Q: How does a nanobody grip a surface where greasy side chains lie among charged ones, beside loops with exposed backbone? The target is a HicB-like antitoxin domain-containing protein from Gammaproteobacteria.

Target: MPYPAHITTIDEENGQKAHRIEIGDFDNLHVTATTKEEAVHRASEVLLRTLAIAAQKGERVPSPGALPVNDPDYIMICPLNPGSTPL

Starting nanobody: QVQLVESGGGLVQAGGSLRLSCAASGRTSSIFAAGWFRQAPGKEREFVAVVSIISGIADYAHSVKGRFTISRDNAKNTVYLQMNSLKPEDTAVYYCAVLIPRGYDYLELYWGQGTQVTVSS

Predicted complex (target, then binder):
């Protein structure tokens, strides 16, 4: 169940970078970390937890949105099968 | 379809440790995540931990992060919850669950029967 996610890099006043990932198919699902790799890993963890809680409640999950073509600020986040695109 | 057998619960003093196990049998090939939930008397069942069977990625409830570790042994179709630094508020029935996809927008949970964990002060 891969979901498209938007990544934003923020230059902080102290000279450090922050990387924010937002998974737009979910309400208010976003993470921030000091490296892109950490942000992606955390987004995968949070997405997995979000899916488990939705399943406990018997709720349907959003269908994944389309990945914007040729937009380098969009990546796929998959908590269950990283790197897999077929359903 | 899928049968889940929990074990490892019991009585333990505060500060102690327990390791819960959940063995899956039957149609296990469609399982791609497993988790633990708990229910204390008079409370709703709450999320504790989840692990991807495929990737090993895991996440936890805030109340247990740093104290509990979920892990998997795919060869045995078994998921574990290592519980350290136990507190009386961890007292609950612990339920194993597995996540099975149904179509493209629904995840079904299959539940075990539960195992009691009691933490005395």
């Amino acid at each position: 169940m891969p979901y498209p996610a938007h990544i934003t890099t923020i230059d902080e006043e102290n000279g450090q970078k922050a990387h924010r990932i937002e998974i737009g198919d979910f309400d208010n699902l976003h993470v921030t970390a000091t490296t892109k790799e950490e942000a992606v890993h955390r987004a995968s963890e949070v997405l997995l937890r979000t899916l488990a809680i939705a399943a406990q409640k018997g709720e349907r999950v959003p269908s994944p949105g389309a990945l914007p073509v040729n937009d380098p600020d969009y990546i796929m986040i998959c908590p269950l099968n990283p790197g897999s695109t077929p359903l | 379809q899928v049968q889940l057998v929990e074990s490892g619960g019991g009585l333990v003093q505060a500060g102690g440790s327990l390791r819960l196990s959940c063995a899956a049998s039957g149609r296990t090939s469609s399982i791609f995540a497993a988790g633990w939930f708990r229910q204390a008397p008079g409370k709703e069942r709450e999320f504790v931990a989840v692990v991807s069977i495929i990737s090993g990625i895991a996440d936890y409830a805030h109340s247990v992060k740093g104290r509990f570790t979920i892990s998997r042994d795919n060869a045995k179709n078994t998921v574990y919850l290592q519980m350290n630094s136990l507190k009386p508020e961890d007292t609950a029935v612990y339920y194993c669950a597995v996540l099975i996809p149904r179509g493209y927008d629904y995840l079904e949970l299959y539940w075990g029967q539960g195992t009691q964990v009691t933490v005395s002060s």

A: It has to cover the nonpolar patches without stranding polar groups. Every structure here is modeled, so each effect on binding is a prediction. Numbering runs sequentially along each chain, not by an antibody scheme. All mutations are in the nanobody, and each trial is compared with the reference, the best design so far.

Q: Is p.Ala58Pro predicted to be deleterious to binding?

A: Yes, severely, and no reliable pose emerges. Ala58, in CDR2, only grazes target Glu45, but its neighbors Ile57 and Asp59 lie against the target's helix. Proline may distort the backbone that positions them.

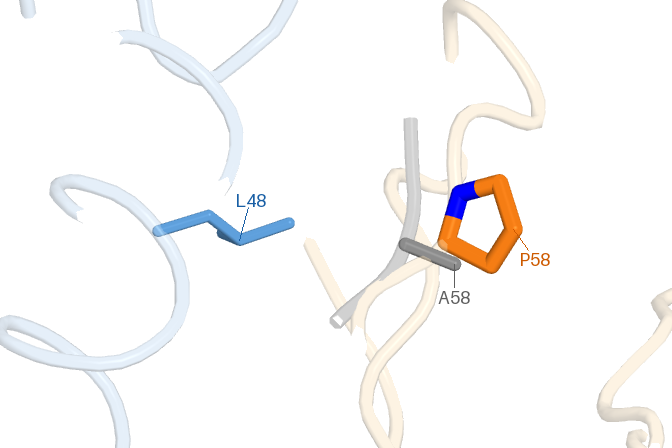
p.Ala58Pro near target Leu48, with the old side chain gray, the new one orange and the target's residues blue. Dashes in these pictures mark polar contacts in a single prediction; only those that persist from model to model count as bonds in the text.

Q: Explain what p.Ala58Val does to binding.

A: It impairs predicted binding. Valine grazes target Glu45 just as alanine does. Nanobody Asp59 is no longer near that like charge, which should help, so the contacts do not explain the loss.

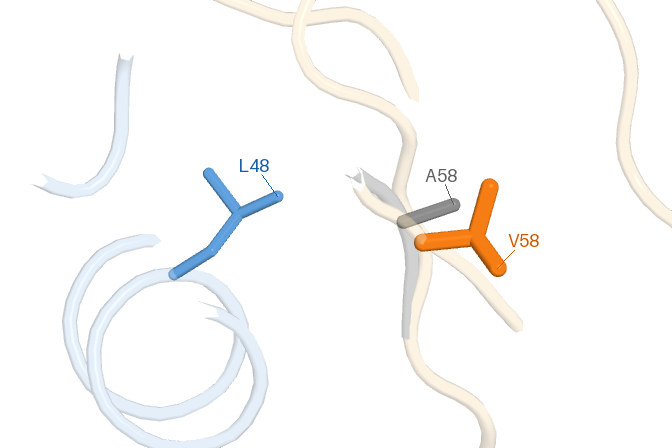
p.Ala58Val near target Leu48.

Q: Tell me what p.Ser52Trp/p.Tyr104Leu does to affinity.

A: It lowers predicted affinity sharply, leaving the pose uncertain. Ser52 in CDR2 sits close to target Leu48, Pro79 and Leu80, where tryptophan may not fit. Tyr104 in CDR3 brushes target Met1 and Ser63. This trial cannot separate the two mutations.

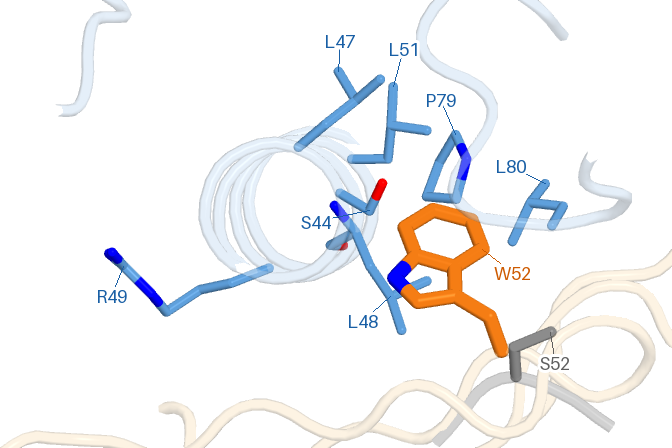
p.Ser52Trp, overlaid on the reference pose, among target Leu48, Pro79 and Leu80.

Q: Does p.Phe32Tyr harm binding?

A: No, it is predicted to be about neutral. Either ring in CDR1 rests against target Leu80, and the added hydroxyl brings no evident gain. The starting design remains the reference.

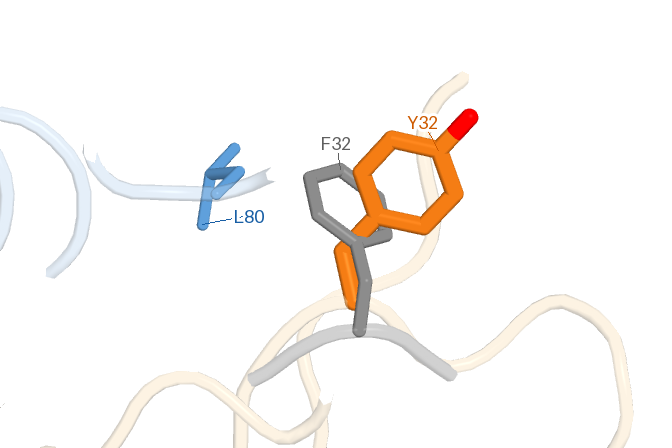
p.Phe32Tyr beside target Leu80.

Q: What does p.Leu109Ile do to binding?

A: It enhances predicted binding and is carried forward. Leu109 in CDR3 touches target Ala55 and Gln56. Isoleucine keeps only Ala55, while nanobody Tyr106 gains contact with target Glu59. Branching nearer the backbone may settle the loop more favorably.

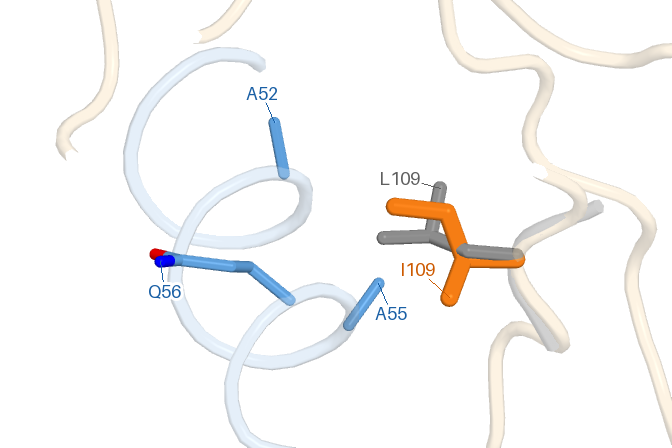
p.Leu109Ile beside target Ala55 and Gln56.

Q: How does p.Ser55Arg/p.Tyr104Leu affect affinity?

A: It raises predicted affinity, and both mutations join the reference. In CDR2, Ser55 hydrogen-bonds to the backbone of target Leu80, whereas the longer arginine reaches the backbone of Cys78 and lies along Pro79 and Pro82. Nanobody Ser52 gains a hydrogen bond to the backbone of target Pro79, and Ile57 trades target Pro82 for Leu48 and Pro79. Leu104 makes only light contacts.

Neither mutation can be credited alone, but leucine's acceptance here points to tryptophan as the problem in the earlier pair.

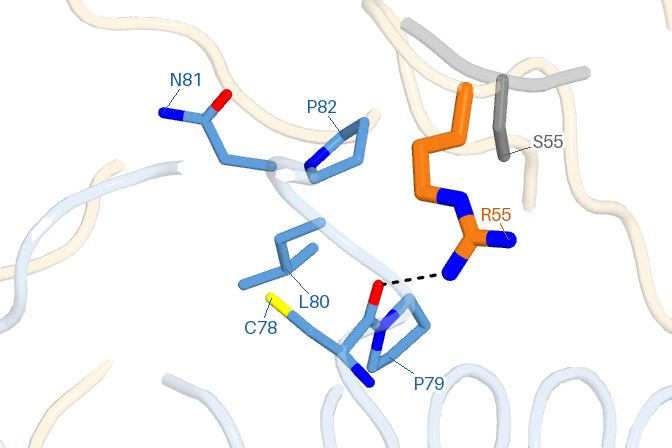
p.Ser55Arg along target Cys78 to Pro82.

Q: Is p.Leu107Gly deleterious?

A: Yes, strongly so in the prediction, which finds no trustworthy pose. Leu107 in CDR3 nestles against target Met1 and Leu51. Glycine removes that hydrophobic cover and probably loosens the loop too.

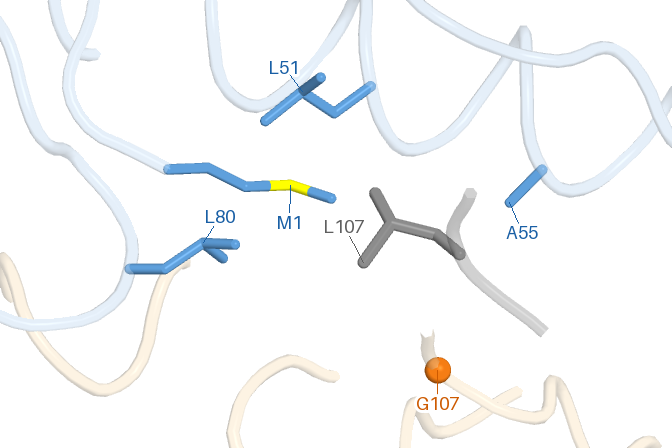
p.Leu107Gly, overlaid on the reference pose, near target Met1 and Leu51.

Q: Explain the effect of p.Ile54Ser/p.Ile57Ala.

A: It impairs predicted binding. In CDR2, Ser54 swaps isoleucine's contact with target Pro82 for a hydrogen bond to the Leu80 backbone. Ile57 spans target Ser44, Glu45, Leu48 and Pro79, a patch alanine scarcely reaches. Nanobody Ser52 and Arg55 also lose their hydrogen bonds to the target backbone. New contacts from nanobody Phe32 and Ser52 apparently cannot compensate.

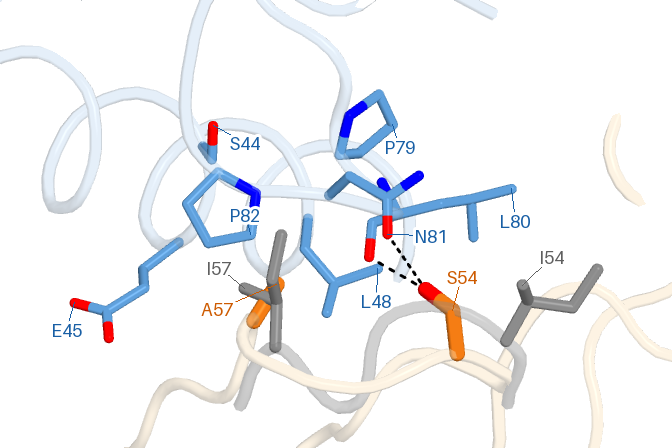
p.Ile54Ser/p.Ile57Ala near target Glu45, Leu48 and Pro79 to Pro82.

Q: Tell me what p.Phe32Met does to affinity.

A: It raises predicted affinity and is carried forward. The partner is still target Leu80, so the contacts alone give no reason. A flexible methionine may fit around that leucine better than either rigid ring.

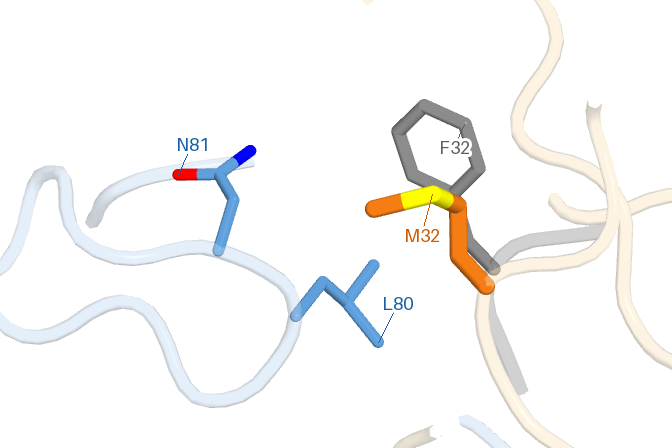
p.Phe32Met beside target Leu80 and Asn81.

Q: Is p.Asp105His/p.Tyr106Asp detrimental?

A: Yes, it is predicted to weaken binding. In CDR3, Asp105 forms a salt bridge with target Arg60, and Tyr106 covers target Gly58, Glu59 and Arg60. The mutations move the salt bridge to position 106. His105 keeps the backbone pairing with target Val61 and adds hydrogen bonds to Val61 and Ser63. Those gains may not repay the lost aromatic cover, though neither mutation is isolated.

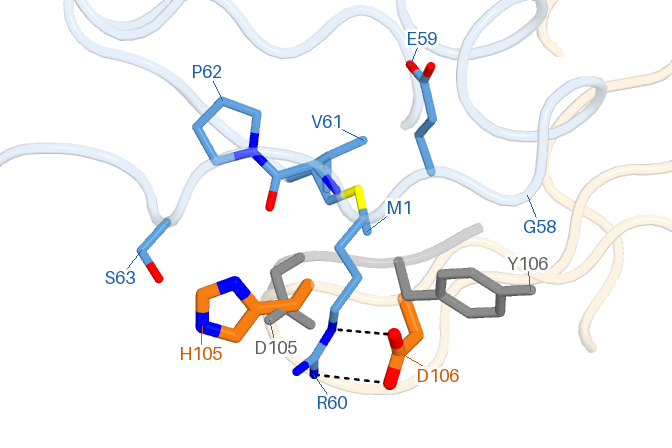
p.Asp105His/p.Tyr106Asp along target Gly58 to Ser63.

Q: What does p.Arg55Ile/p.Asp59Lys do to binding?

A: It greatly impairs predicted binding, and the pose becomes unreliable. Isoleucine cannot make arginine's side-chain hydrogen bond to the backbone of target Cys78. Asp59 in CDR2 forms a salt bridge with target Arg49, which lysine would repel, even though target Glu45 is nearby. Either loss could matter.

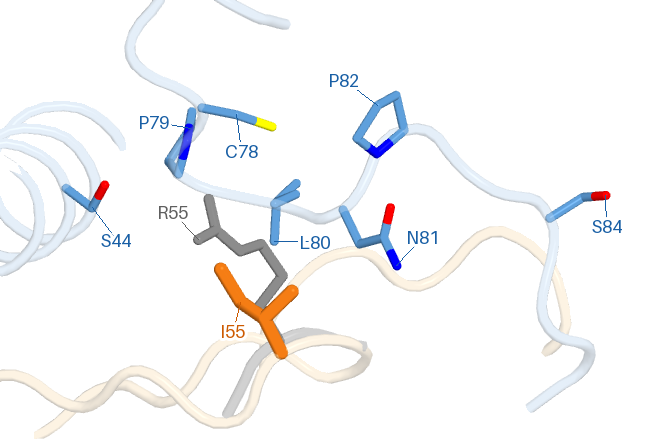
p.Arg55Ile near target Cys78 to Pro82.

Q: How does p.Ile57Tyr affect affinity?

A: It leaves predicted affinity essentially unchanged, so Ile57 stays. Tyrosine retains target Ser44, Glu45 and Pro79 and exchanges Leu48 for His41, while nanobody Arg55 picks up target Pro82. The patch seems to accept either bulky, largely nonpolar side chain.

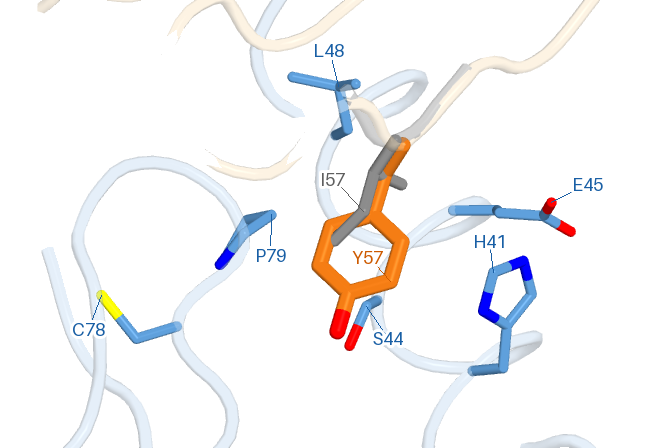
p.Ile57Tyr among target His41, Ser44, Glu45, Leu48 and Pro79.

Q: Is p.Val50Thr/p.Asp105Ser deleterious?

A: Yes, it is predicted to be very damaging, with no dependable pose. Val50 in CDR2 meets target Leu48 and Ala52, so threonine would put a hydroxyl against nonpolar surface. Serine at 105 gives up the salt bridge to target Arg60. Their shares of the loss are unknown.

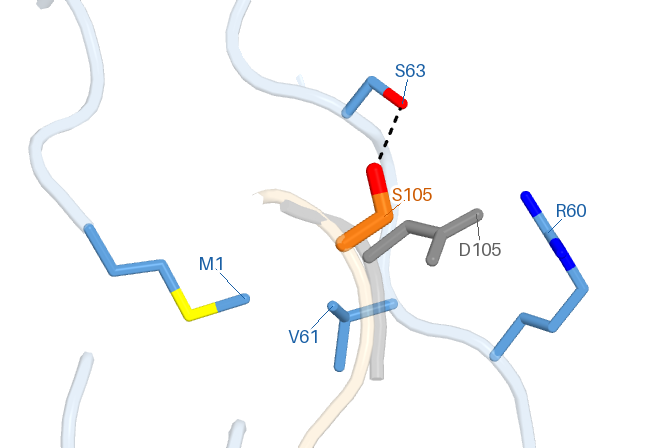
p.Asp105Ser near target Arg60, Val61 and Ser63.

Q: Explain what p.Arg55Val/p.Ile57Arg does.

A: It impairs predicted binding. Val55 touches target Asn81 but loses Pro79 and the hydrogen bond to Cys78. Arg57 hydrogen-bonds to target His41 and keeps Glu45, yet leaves Ser44, Leu48 and Pro79. Nanobody Tyr106 also loses target Gly58. Arginine at 57 apparently cannot replace what the pair gives up around target Pro79.

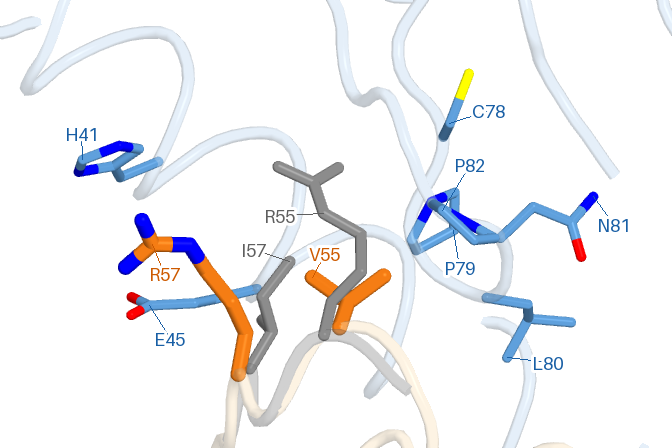
p.Arg55Val/p.Ile57Arg near target His41, Glu45 and Cys78 to Pro82.

Q: Tell me what p.Ser52Gln/p.Leu99Phe does to affinity.

A: It lowers predicted affinity. Gln52 touches target Pro79 but loses serine's hydrogen bond to it and the contact with Leu48. In CDR3, Phe99 adds target Ala55 to leucine's Ala52. Nanobody Pro101 and Leu107 gain contacts, but Phe47 loses target Ala52, and Arg55 loses Cys78 and Pro79. The extra bulk may push neighbors out of place.

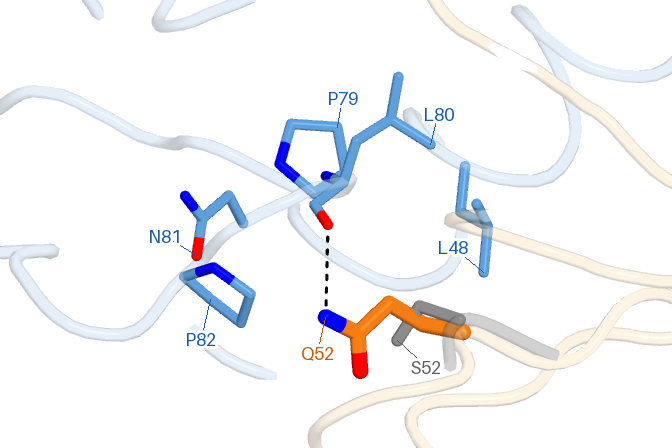
p.Ser52Gln near target Leu48 and Pro79 to Pro82.

Q: Does p.Ala33Asp/p.Leu104Val harm binding?

A: Yes, heavily according to the prediction, and the pose is in doubt. Ala33 in CDR1 lies near target Leu48 and Leu80, a costly place to bury a charge. Leu104 only skims the target's N-terminus and its Val61 to Pro64 loop. Aspartate is the likelier cause, but that is an inference.

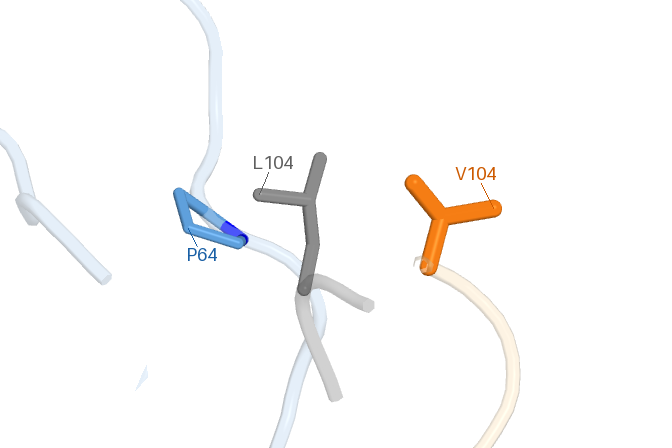
p.Leu104Val, overlaid on the reference pose, near target Pro64.

Q: Which design is best overall?

A: The one carrying p.Phe32Met/p.Ser55Arg/p.Tyr104Leu/p.Leu109Ile. It is predicted to bind far better than the start, with a confidently modeled interface.

Its sequence: QVQLVESGGGLVQAGGSLRLSCAASGRTSSIMAAGWFRQAPGKEREFVAVVSIIRGIADYAHSVKGRFTISRDNAKNTVYLQMNSLKPEDTAVYYCAVLIPRGLDYLEIYWGQGTQVTVSS

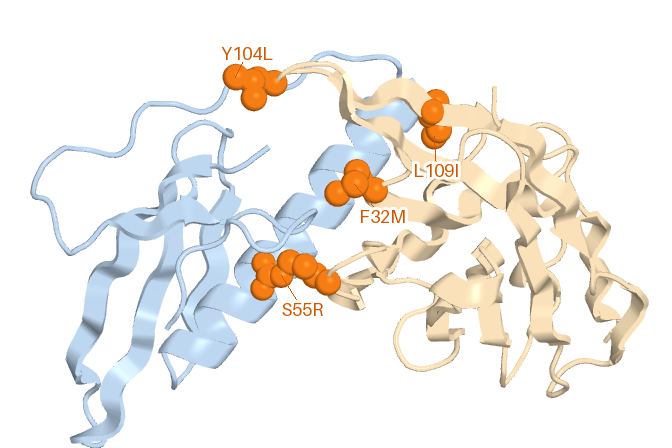
The final complex, with the target pale blue, the nanobody pale orange and side chains that differ from the start as orange spheres.

Q: What does this target want from a binder?

A: The predictions favor nonpolar cover for its helix and Leu80, from nanobody Met32, Phe47, Val50, Leu99, Leu107 and Ile109, with isoleucine or tyrosine at 57. Framework Phe37, Arg45 and Trp111 meet target Gln56, though no trial varies them.

Along the target's Cys78 to Pro82 loop, the favored design has a small hydrogen-bond donor at 52, a hydrophobe at 54 and a long donor at 55. It also sets Asp59 against target Arg49, and Asp105 against target Arg60 with Tyr106 alongside.

The predictions disfavor proline or valine at 58 and glycine at 107. With less certainty, since these mutations come in pairs, they disfavor bulk at 52, polarity at 33 or 50, a tiny or charged residue at 57, and removing either aspartate.